# Shaping a nanobody against a nucleoside phosphorylase

The target is a pyrimidine/purine nucleoside phosphorylase from Moraxellaceae.

Target sequence: MSVAEYTQASVLTNANISYDGRCSSHTILFDDGSKKMLGIILPNDNNISEYHFETHTSERIEILSGECQVKVSTESDYQNYRPGQSFLVAGNSNFKLKTADIIQYICHLEG

Starting nanobody: EVQLVESGGGLVQAGGSLRLSCVASGISSMSKYMAWYRQPPGNERDWVATIRRDRLFYADSVKGRFTVSRDNAKNTLYLQMNSLEPEDTATYYCWDILKEIWGQGTLVTVSS

Predicted starting complex, target first:
Amino acid sequence: MSVAEYTQASVLTNANISYDGRCSSHTILFDDGSKKMLGIILPNDNNISEYHFETHTSERIEILSGECQVKVSTESDYQNYRPGQSFLVAGNSNFKLKTADIIQYICHLEG
Amino acid sequence: EVQLVESGGGLVQAGGSLRLSCVASGISSMSKYMAWYRQPPGNERDWVATIRRDRLFYADSVKGRFTVSRDNAKNTLYLQMNSLEPEDTATYYCWDILKEIWGQGTLVTVSS
């Protein structure tokens, strides 16, 4: 279930930026030492057919808006994800994502 | 690369005190966003305390008994544990939230 708001948290002012600004996120830090990211992914364009993301810590990616196709490295095919759905990626792993939409997401660190 | 090394654990009687240290070694310092966790025998890691820059946060089970402090000159994070109870028995870990690095852990055993 997607959260409408987080309270009592610190937001780091410098964004995490990749793919020349097509992917961006802000890091959110909580009292219990946990960390999340709120992010935006712009649609792929002619120069980038898909995004490639690597993980250090296990992550759960929750889609808030937009529709995307994702291939987690341990899976054989792309799966569709819509608002309210999420997928898990192991630590020290990767996933590929493509979208025709503007994606808004929450990244939950699970480690 | 940064490594976190905890020390100061040991065996202590209930009601006693211990001070744990977490020292960052290697090329860079620990971040300003650190936490202490503990893992009781046979259980999952539980959050103990967090320091975000100069703000401190504690789990309800340790409030009033544990205090976090940091010595930036020594690149060291401390956990002062007072009024220890057998339920505090665990391996204690420091965690660098931004760098996502766990320490190796130090065992605290509280006996009655």

The target's site centres on Leu29 through Lys35, where two strands flank a loop carrying Asp31 and Asp32. Ser10, Leu12, Thr27, His56, Thr57 and Leu109 complete it. Residues are numbered sequentially along each chain, without an antibody numbering scheme.

All structures and binding effects described here are computed predictions, not measurements. Each trial mutates the nanobody and is compared with the running best, initially the starting sequence.

## CDR1 and CDR3

Problem: What happens in trial 1, with alanine in place of Ser28, lysine in place of Met30 and asparagine in place of Lys99?

Solution: Predicted binding is improved, and all three mutations enter the running best. None of these binder positions holds a steady contact with the target before or after, so the contacts do not explain the gain, and no single mutation can take the credit.

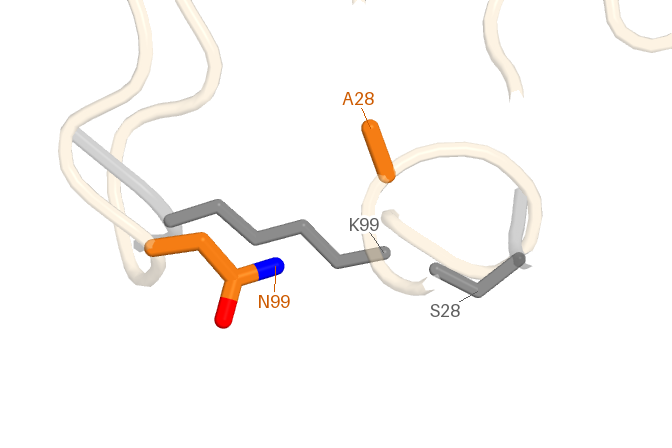
Asparagine in place of Lys99 and alanine in place of Ser28, with old side chains gray and new ones orange; target residues, blue in these close-ups, are too distant to appear. In every panel, a dashed line is a polar contact in that particular model; the text counts only contacts that most of the models share.

Problem: Trial 2 puts isoleucine in place of Tyr33, valine in place of Ile97 and phenylalanine in place of Leu98. How does it fare?

Solution: It scores far below the running best, with no reliable placement on the target. The original residues cover the target's Leu12, Leu29, Gly33 and Lys35, and the backbones of Ile97 and Leu98 hydrogen-bond to Lys35. All the replacements are hydrophobic, which suggests that shape matters too.

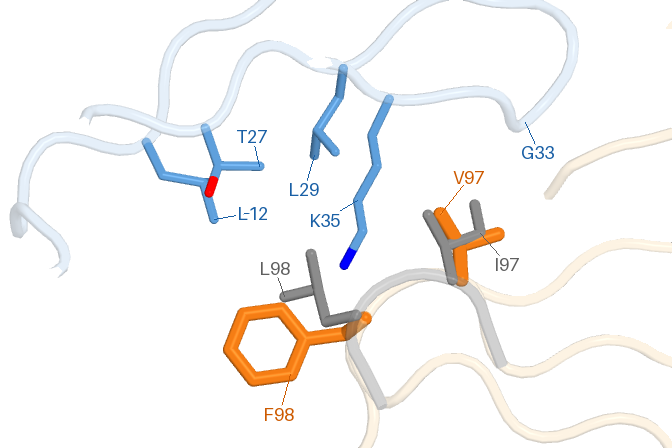
Valine in place of Ile97 and phenylalanine in place of Leu98, overlaid on the earlier pose near target Leu12, Leu29, Gly33 and Lys35.

Problem: What does aspartate in place of the binder's Lys32 do in trial 3?

Solution: Predicted binding is essentially unchanged, and lysine stays. Neither side chain touches the target consistently, which probably explains why reversing the charge matters so little.

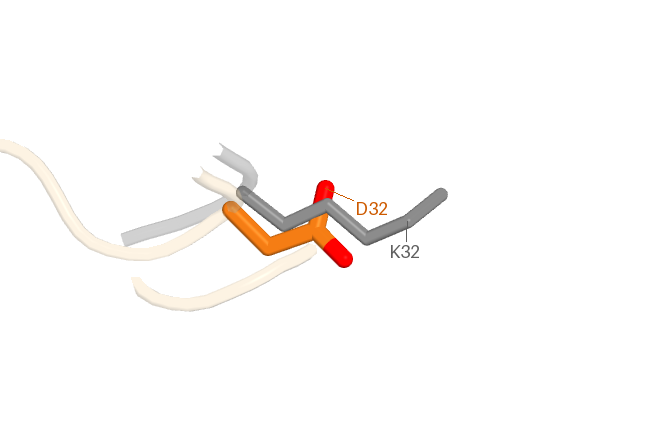
Aspartate in place of Lys32, with no target residue near enough to draw.

Problem: Can histidine stand in place of Glu100, as in trial 4?

Solution: The variant is predicted to bind far more weakly, and its position becomes uncertain. Glu100 forms a salt bridge with the target's Lys35, rests against Leu109, and hydrogen-bonds to Thr57 and, through its backbone, to His56. Histidine has no negative charge and presumably cannot sustain that network.

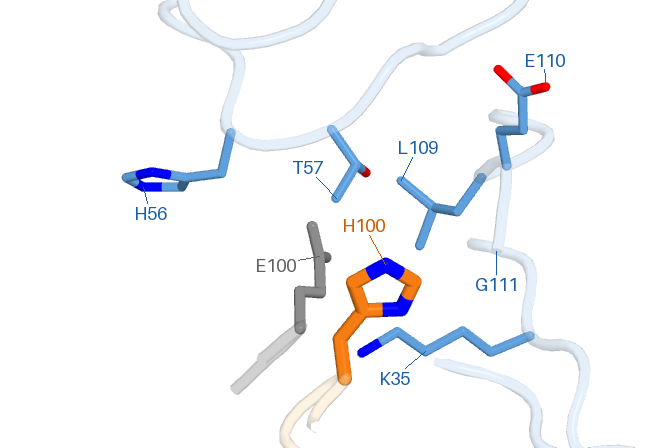
Histidine in place of Glu100, beside target Lys35, His56, Thr57 and Leu109.

## CDR2 and its neighbours

Problem: In trial 5, what follows from leucine in place of Thr50?

Solution: Predicted binding is sharply reduced, and no dependable complex emerges. The binder's Thr50 hydrogen-bonds to the backbone of the target's Asp31 and Gly33. Leucine is bulkier and lacks a hydroxyl, so it may crowd the loop while leaving those backbone groups unpaired.

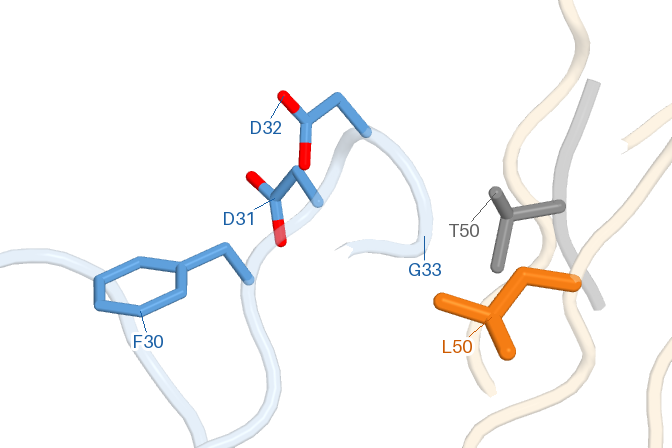
Leucine in place of Thr50, facing target Phe30 through Gly33.

Problem: And lysine in place of Thr50, in trial 6?

Solution: This too scores far below the running best, without a settled binding orientation. A positive charge might seem suited to the target's Asp31 and Asp32, but threonine's partners are backbone atoms close at hand. Both substitutions suggest a need for a short hydrogen-bonding side chain.

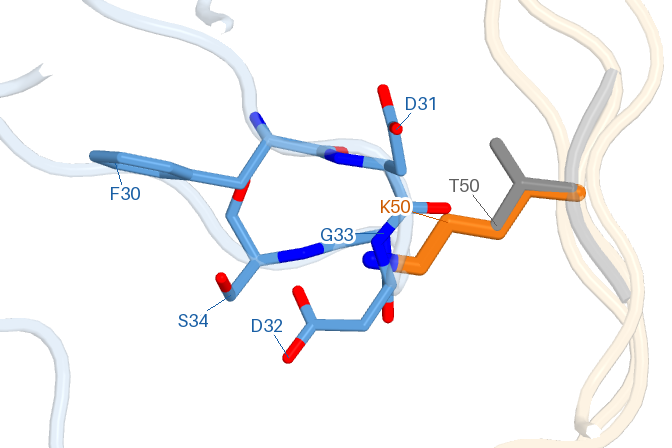
Lysine in place of Thr50, overlaid on the earlier pose beside target Phe30 through Ser34.

Problem: Trial 7 combines tyrosine in place of Arg52, leucine in place of Ile97 and arginine in place of Leu98. What results?

Solution: Much weaker binding is predicted, with no trustworthy arrangement of the two proteins. Arg52 lies against the target's Leu29, hydrogen-bonds to Ser10 and the Phe30 backbone, and pairs with Asp31. Tyrosine cannot form that salt bridge, and Arg98 would bring charge toward the target's leucines, but the effects cannot be separated.

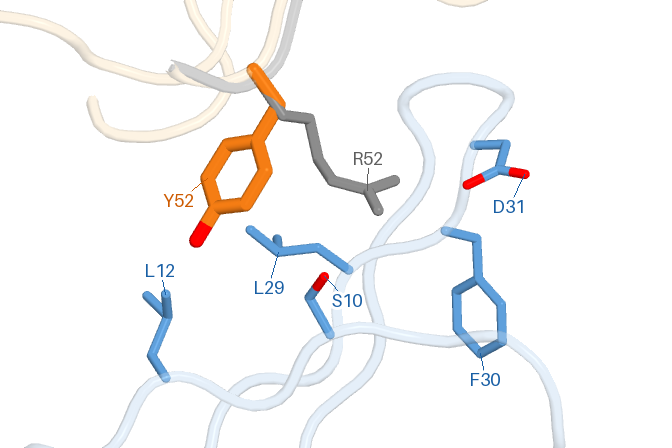
Tyrosine in place of Arg52, overlaid on the earlier pose near target Ser10, Leu29, Phe30 and Asp31.

Problem: How does trial 8 turn out, with arginine in place of Tyr33, tyrosine in place of Arg55 and aspartate in place of Phe57?

Solution: It scores far below the running best and cannot be placed with confidence. Originally Tyr33 leans on the target's Leu29, Arg55 grazes Ser10, and Phe57 covers Asp31. Charge beside a leucine and repulsion between two aspartates are both plausible causes.

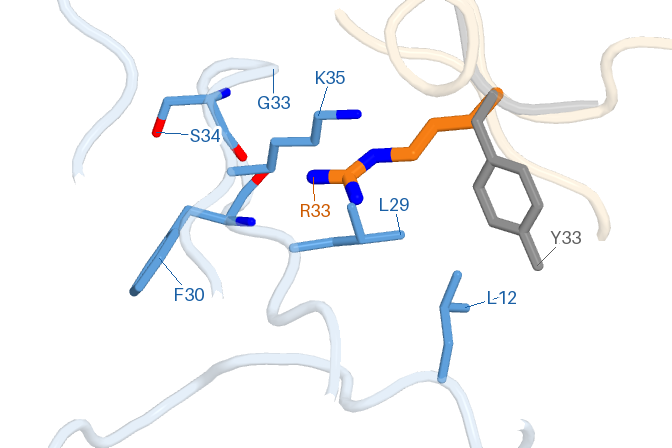
Arginine in place of Tyr33, overlaid on the earlier pose near target Leu12, Leu29 and Gly33.

Problem: Trial 9 has valine in place of Ala35, valine in place of Phe57 and threonine in place of Ile97. What is the effect?

Solution: Predicted binding is reduced, so Trial 1's design remains the running best. The binder's Val35 still only brushes the target's Gly33, and Val57 still meets Asp31. Thr97 touches Lys35 but loses isoleucine's backbone bond to it and the contact with Gly33. Thr50 and Arg52 gain contacts yet each lose a hydrogen bond to the target backbone, and Leu98 leaves the target's Leu12. A looser overall fit may be responsible.

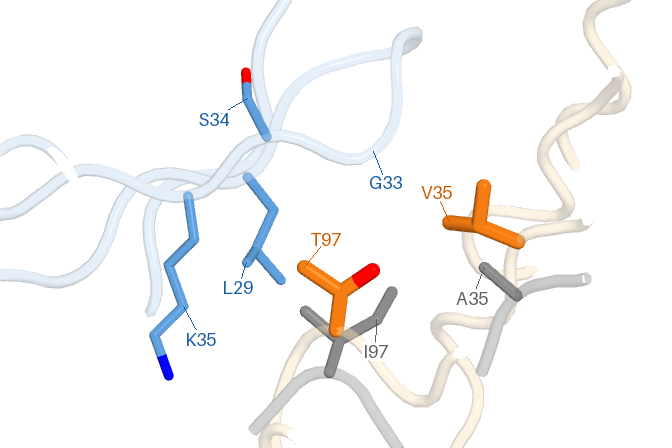
Threonine in place of Ile97 and valine in place of Ala35, near target Leu29, Gly33, Ser34 and Lys35.

Problem: What does trial 10 show, with leucine in place of Arg52?

Solution: The variant is predicted to bind far more tightly and becomes the running best. Leucine keeps the contact with the target's Leu29 while giving up arginine's hydrogen bonds and its salt bridge to Asp31. The binder's Thr50 now also nestles against Asp31. Perhaps arginine's polar bonds do not repay the cost of stripping water from its charge, whereas a hydrophobic side chain sits easily on Leu29.

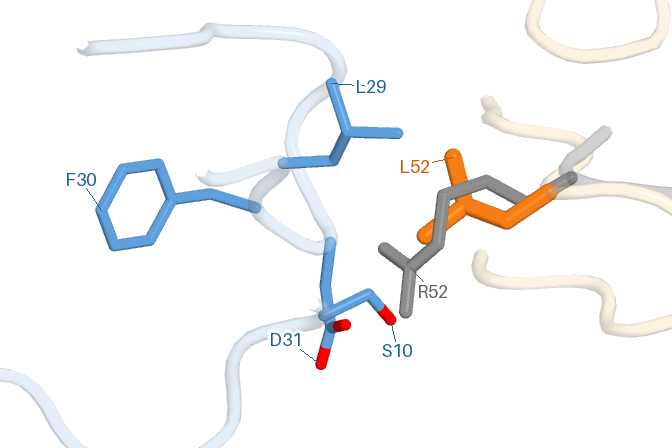
Leucine in place of Arg52, beside target Ser10, Leu29, Phe30 and Asp31.

Problem: How does methionine in place of Leu52 compare in trial 11?

Solution: It scores about level, and leucine is retained. Methionine reaches the target's Phe30 as well as Leu29, while the binder's Thr50 loses its close fit against Asp31 and Gly33. These changes may offset each other, and the result supports a hydrophobic preference at position 52.

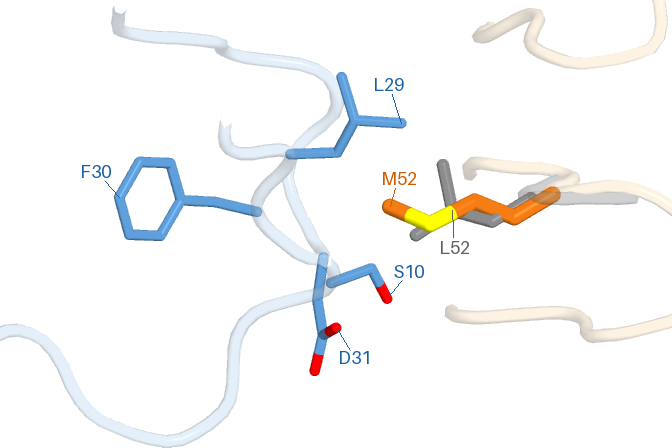
Methionine in place of Leu52, beside target Ser10, Leu29, Phe30 and Asp31.

Problem: Trial 12 brings histidine in place of Tyr33, valine in place of Leu52 and valine in place of Phe57. Where does it land?

Solution: Far below the running best. His33 keeps the target's Leu29 but loses Leu12, Val52 leaves Leu29 and merely skims Ser10, and Val57 still touches Asp31. The binder's Arg55 gains a salt bridge to Asp31, but Trp47 and Ile97 lose hydrogen bonds to Asp32 and Lys35, respectively. Together, the smaller side chains seem to underfill the interface.

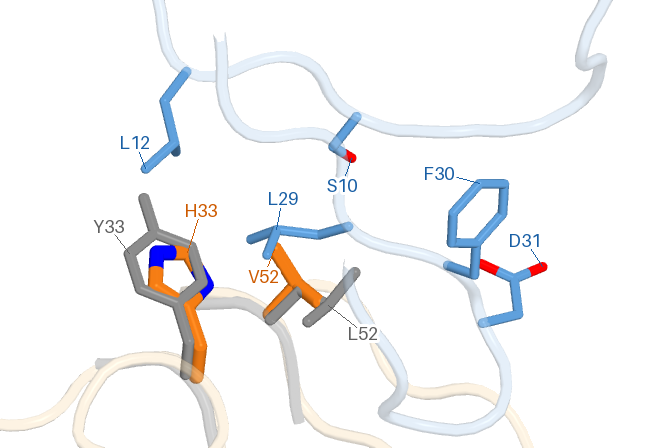
Histidine in place of Tyr33 and valine in place of Leu52, near target Ser10, Leu12, Leu29 and Asp31.

Problem: What about trial 13, with glutamate in place of Tyr33, tyrosine in place of Leu52 and aspartate in place of Phe57?

Solution: Predicted binding is greatly reduced, and the complex is poorly defined. The original residues meet the target's Leu12, Leu29 and Asp31. Two new negative charges probably suit that hydrophobic and acidic surface badly, leaving tyrosine's own effect unknown.

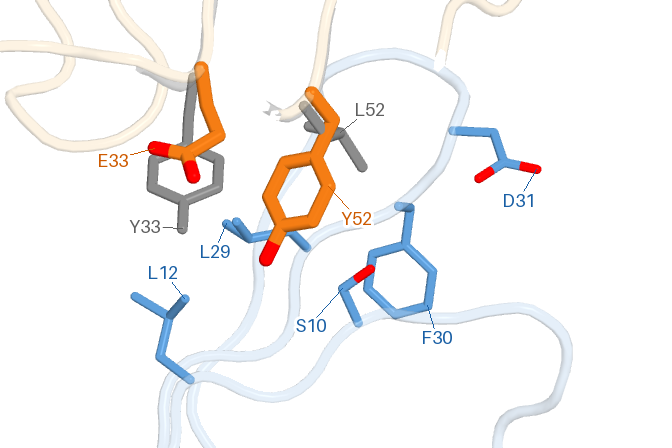
Tyrosine in place of Leu52 and glutamate in place of Tyr33, overlaid on the earlier pose near target Leu12, Leu29 and Asp31.

## CDR3 and the surface around the target's Lys35

Problem: Trial 14 uses isoleucine in place of Thr50, leucine in place of Phe57 and threonine in place of Glu100. What happens?

Solution: The design is predicted to bind much more weakly and finds no convincing fit. It removes the hydroxyl serving the target's Asp31 and Gly33 backbone, the ring over Asp31, and the charge paired with Lys35. Trials 4 to 6 suggest that the mutation at either 50 or 100 could be costly alone.

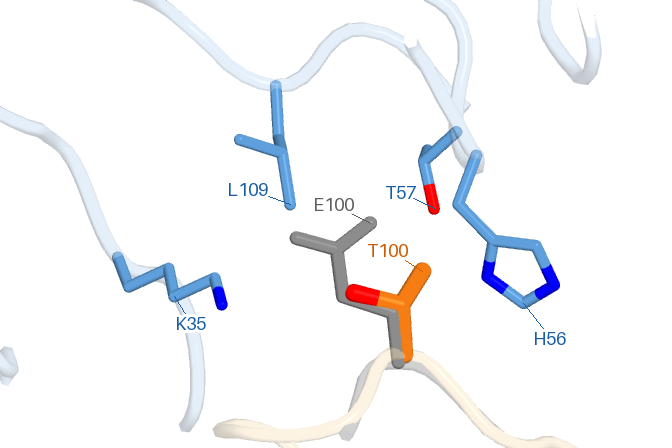
Threonine in place of Glu100, overlaid on the earlier pose near target Lys35, His56, Thr57 and Leu109.

Problem: What comes of trial 15, with arginine in place of Trp95, aspartate in place of Ile97 and phenylalanine in place of Leu98?

Solution: It scores far below the running best, with its placement unresolved. Trp95 lightly touches the target's Gly33 and Thr57, while Ile97 and Leu98 lie along Lys35, with Leu98 also reaching Leu12 and Leu29. Two added charges and a bulky ring may disrupt this stretch, though their individual shares are unknown.

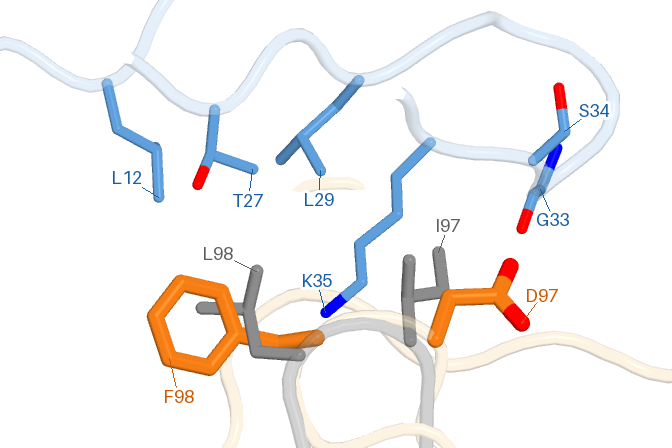
Phenylalanine in place of Leu98 and aspartate in place of Ile97, overlaid on the earlier pose near target Leu12, Leu29, Gly33 and Lys35.

Problem: What does proline in place of Leu98 do in trial 16?

Solution: Predicted binding is about the same, and leucine stays. Proline keeps the backbone hydrogen bond to the target's Lys35 but loses Leu12 and Leu29. The binder's Ile97 now reaches Leu29, though it loses its own bond to Lys35, and Leu52 slips off Leu29. Proline's rigidity might compensate, but the contacts alone do not explain the tie.

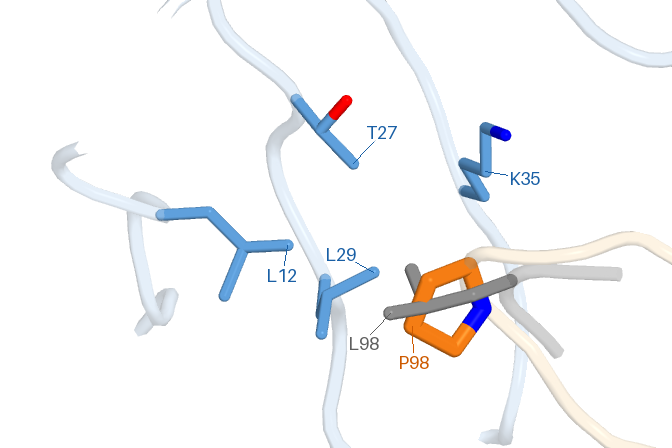
Proline in place of Leu98, near target Leu12, Thr27, Leu29 and Lys35.

## The whole interface

The best design comes from trial 10 and carries Ala28, Lys30, Leu52 and Asn99. It scores far above the starting nanobody, with a confidently predicted interface.

Final nanobody: EVQLVESGGGLVQAGGSLRLSCVASGIASKSKYMAWYRQPPGNERDWVATILRDRLFYADSVKGRFTVSRDNAKNTLYLQMNSLEPEDTATYYCWDILNEIWGQGTLVTVSS

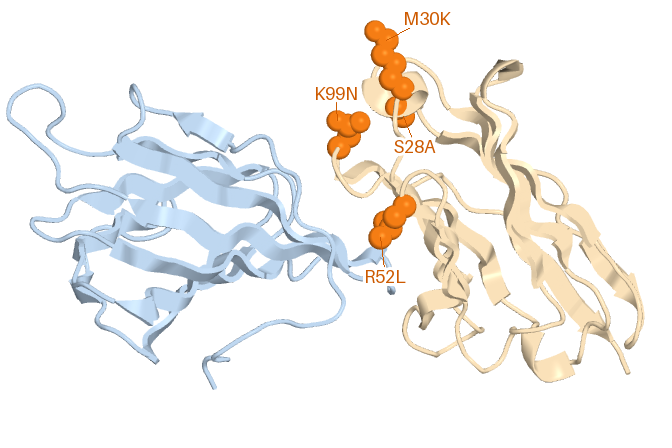
The final complex, with the target pale blue, the binder pale orange and side chains that differ from the start shown as orange spheres.

The predictions favor hydrophobic cover for the target's Leu12 and Leu29, supplied by the binder's Tyr33, Leu52 and Leu98. At position 52, leucine is preferred to arginine despite arginine's salt bridge, and methionine does about as well. Position 98 tolerates proline.

At the target's acidic loop, they favor the small, hydrogen-bonding Thr50. The binder's Tyr37 and Trp47, both untested, bond to the Asp32 backbone, while Phe57 covers Asp31. Around the target's Lys35, they favor the negatively charged Glu100, alongside backbone bonds from Ile97 and Leu98.

The single mutations to avoid are leucine or lysine at 50 and histidine at 100. Combinations that shrink or add charge to the binder's side chains at 33, 57 and 97 are also disfavored, although none of those mutations is tested alone.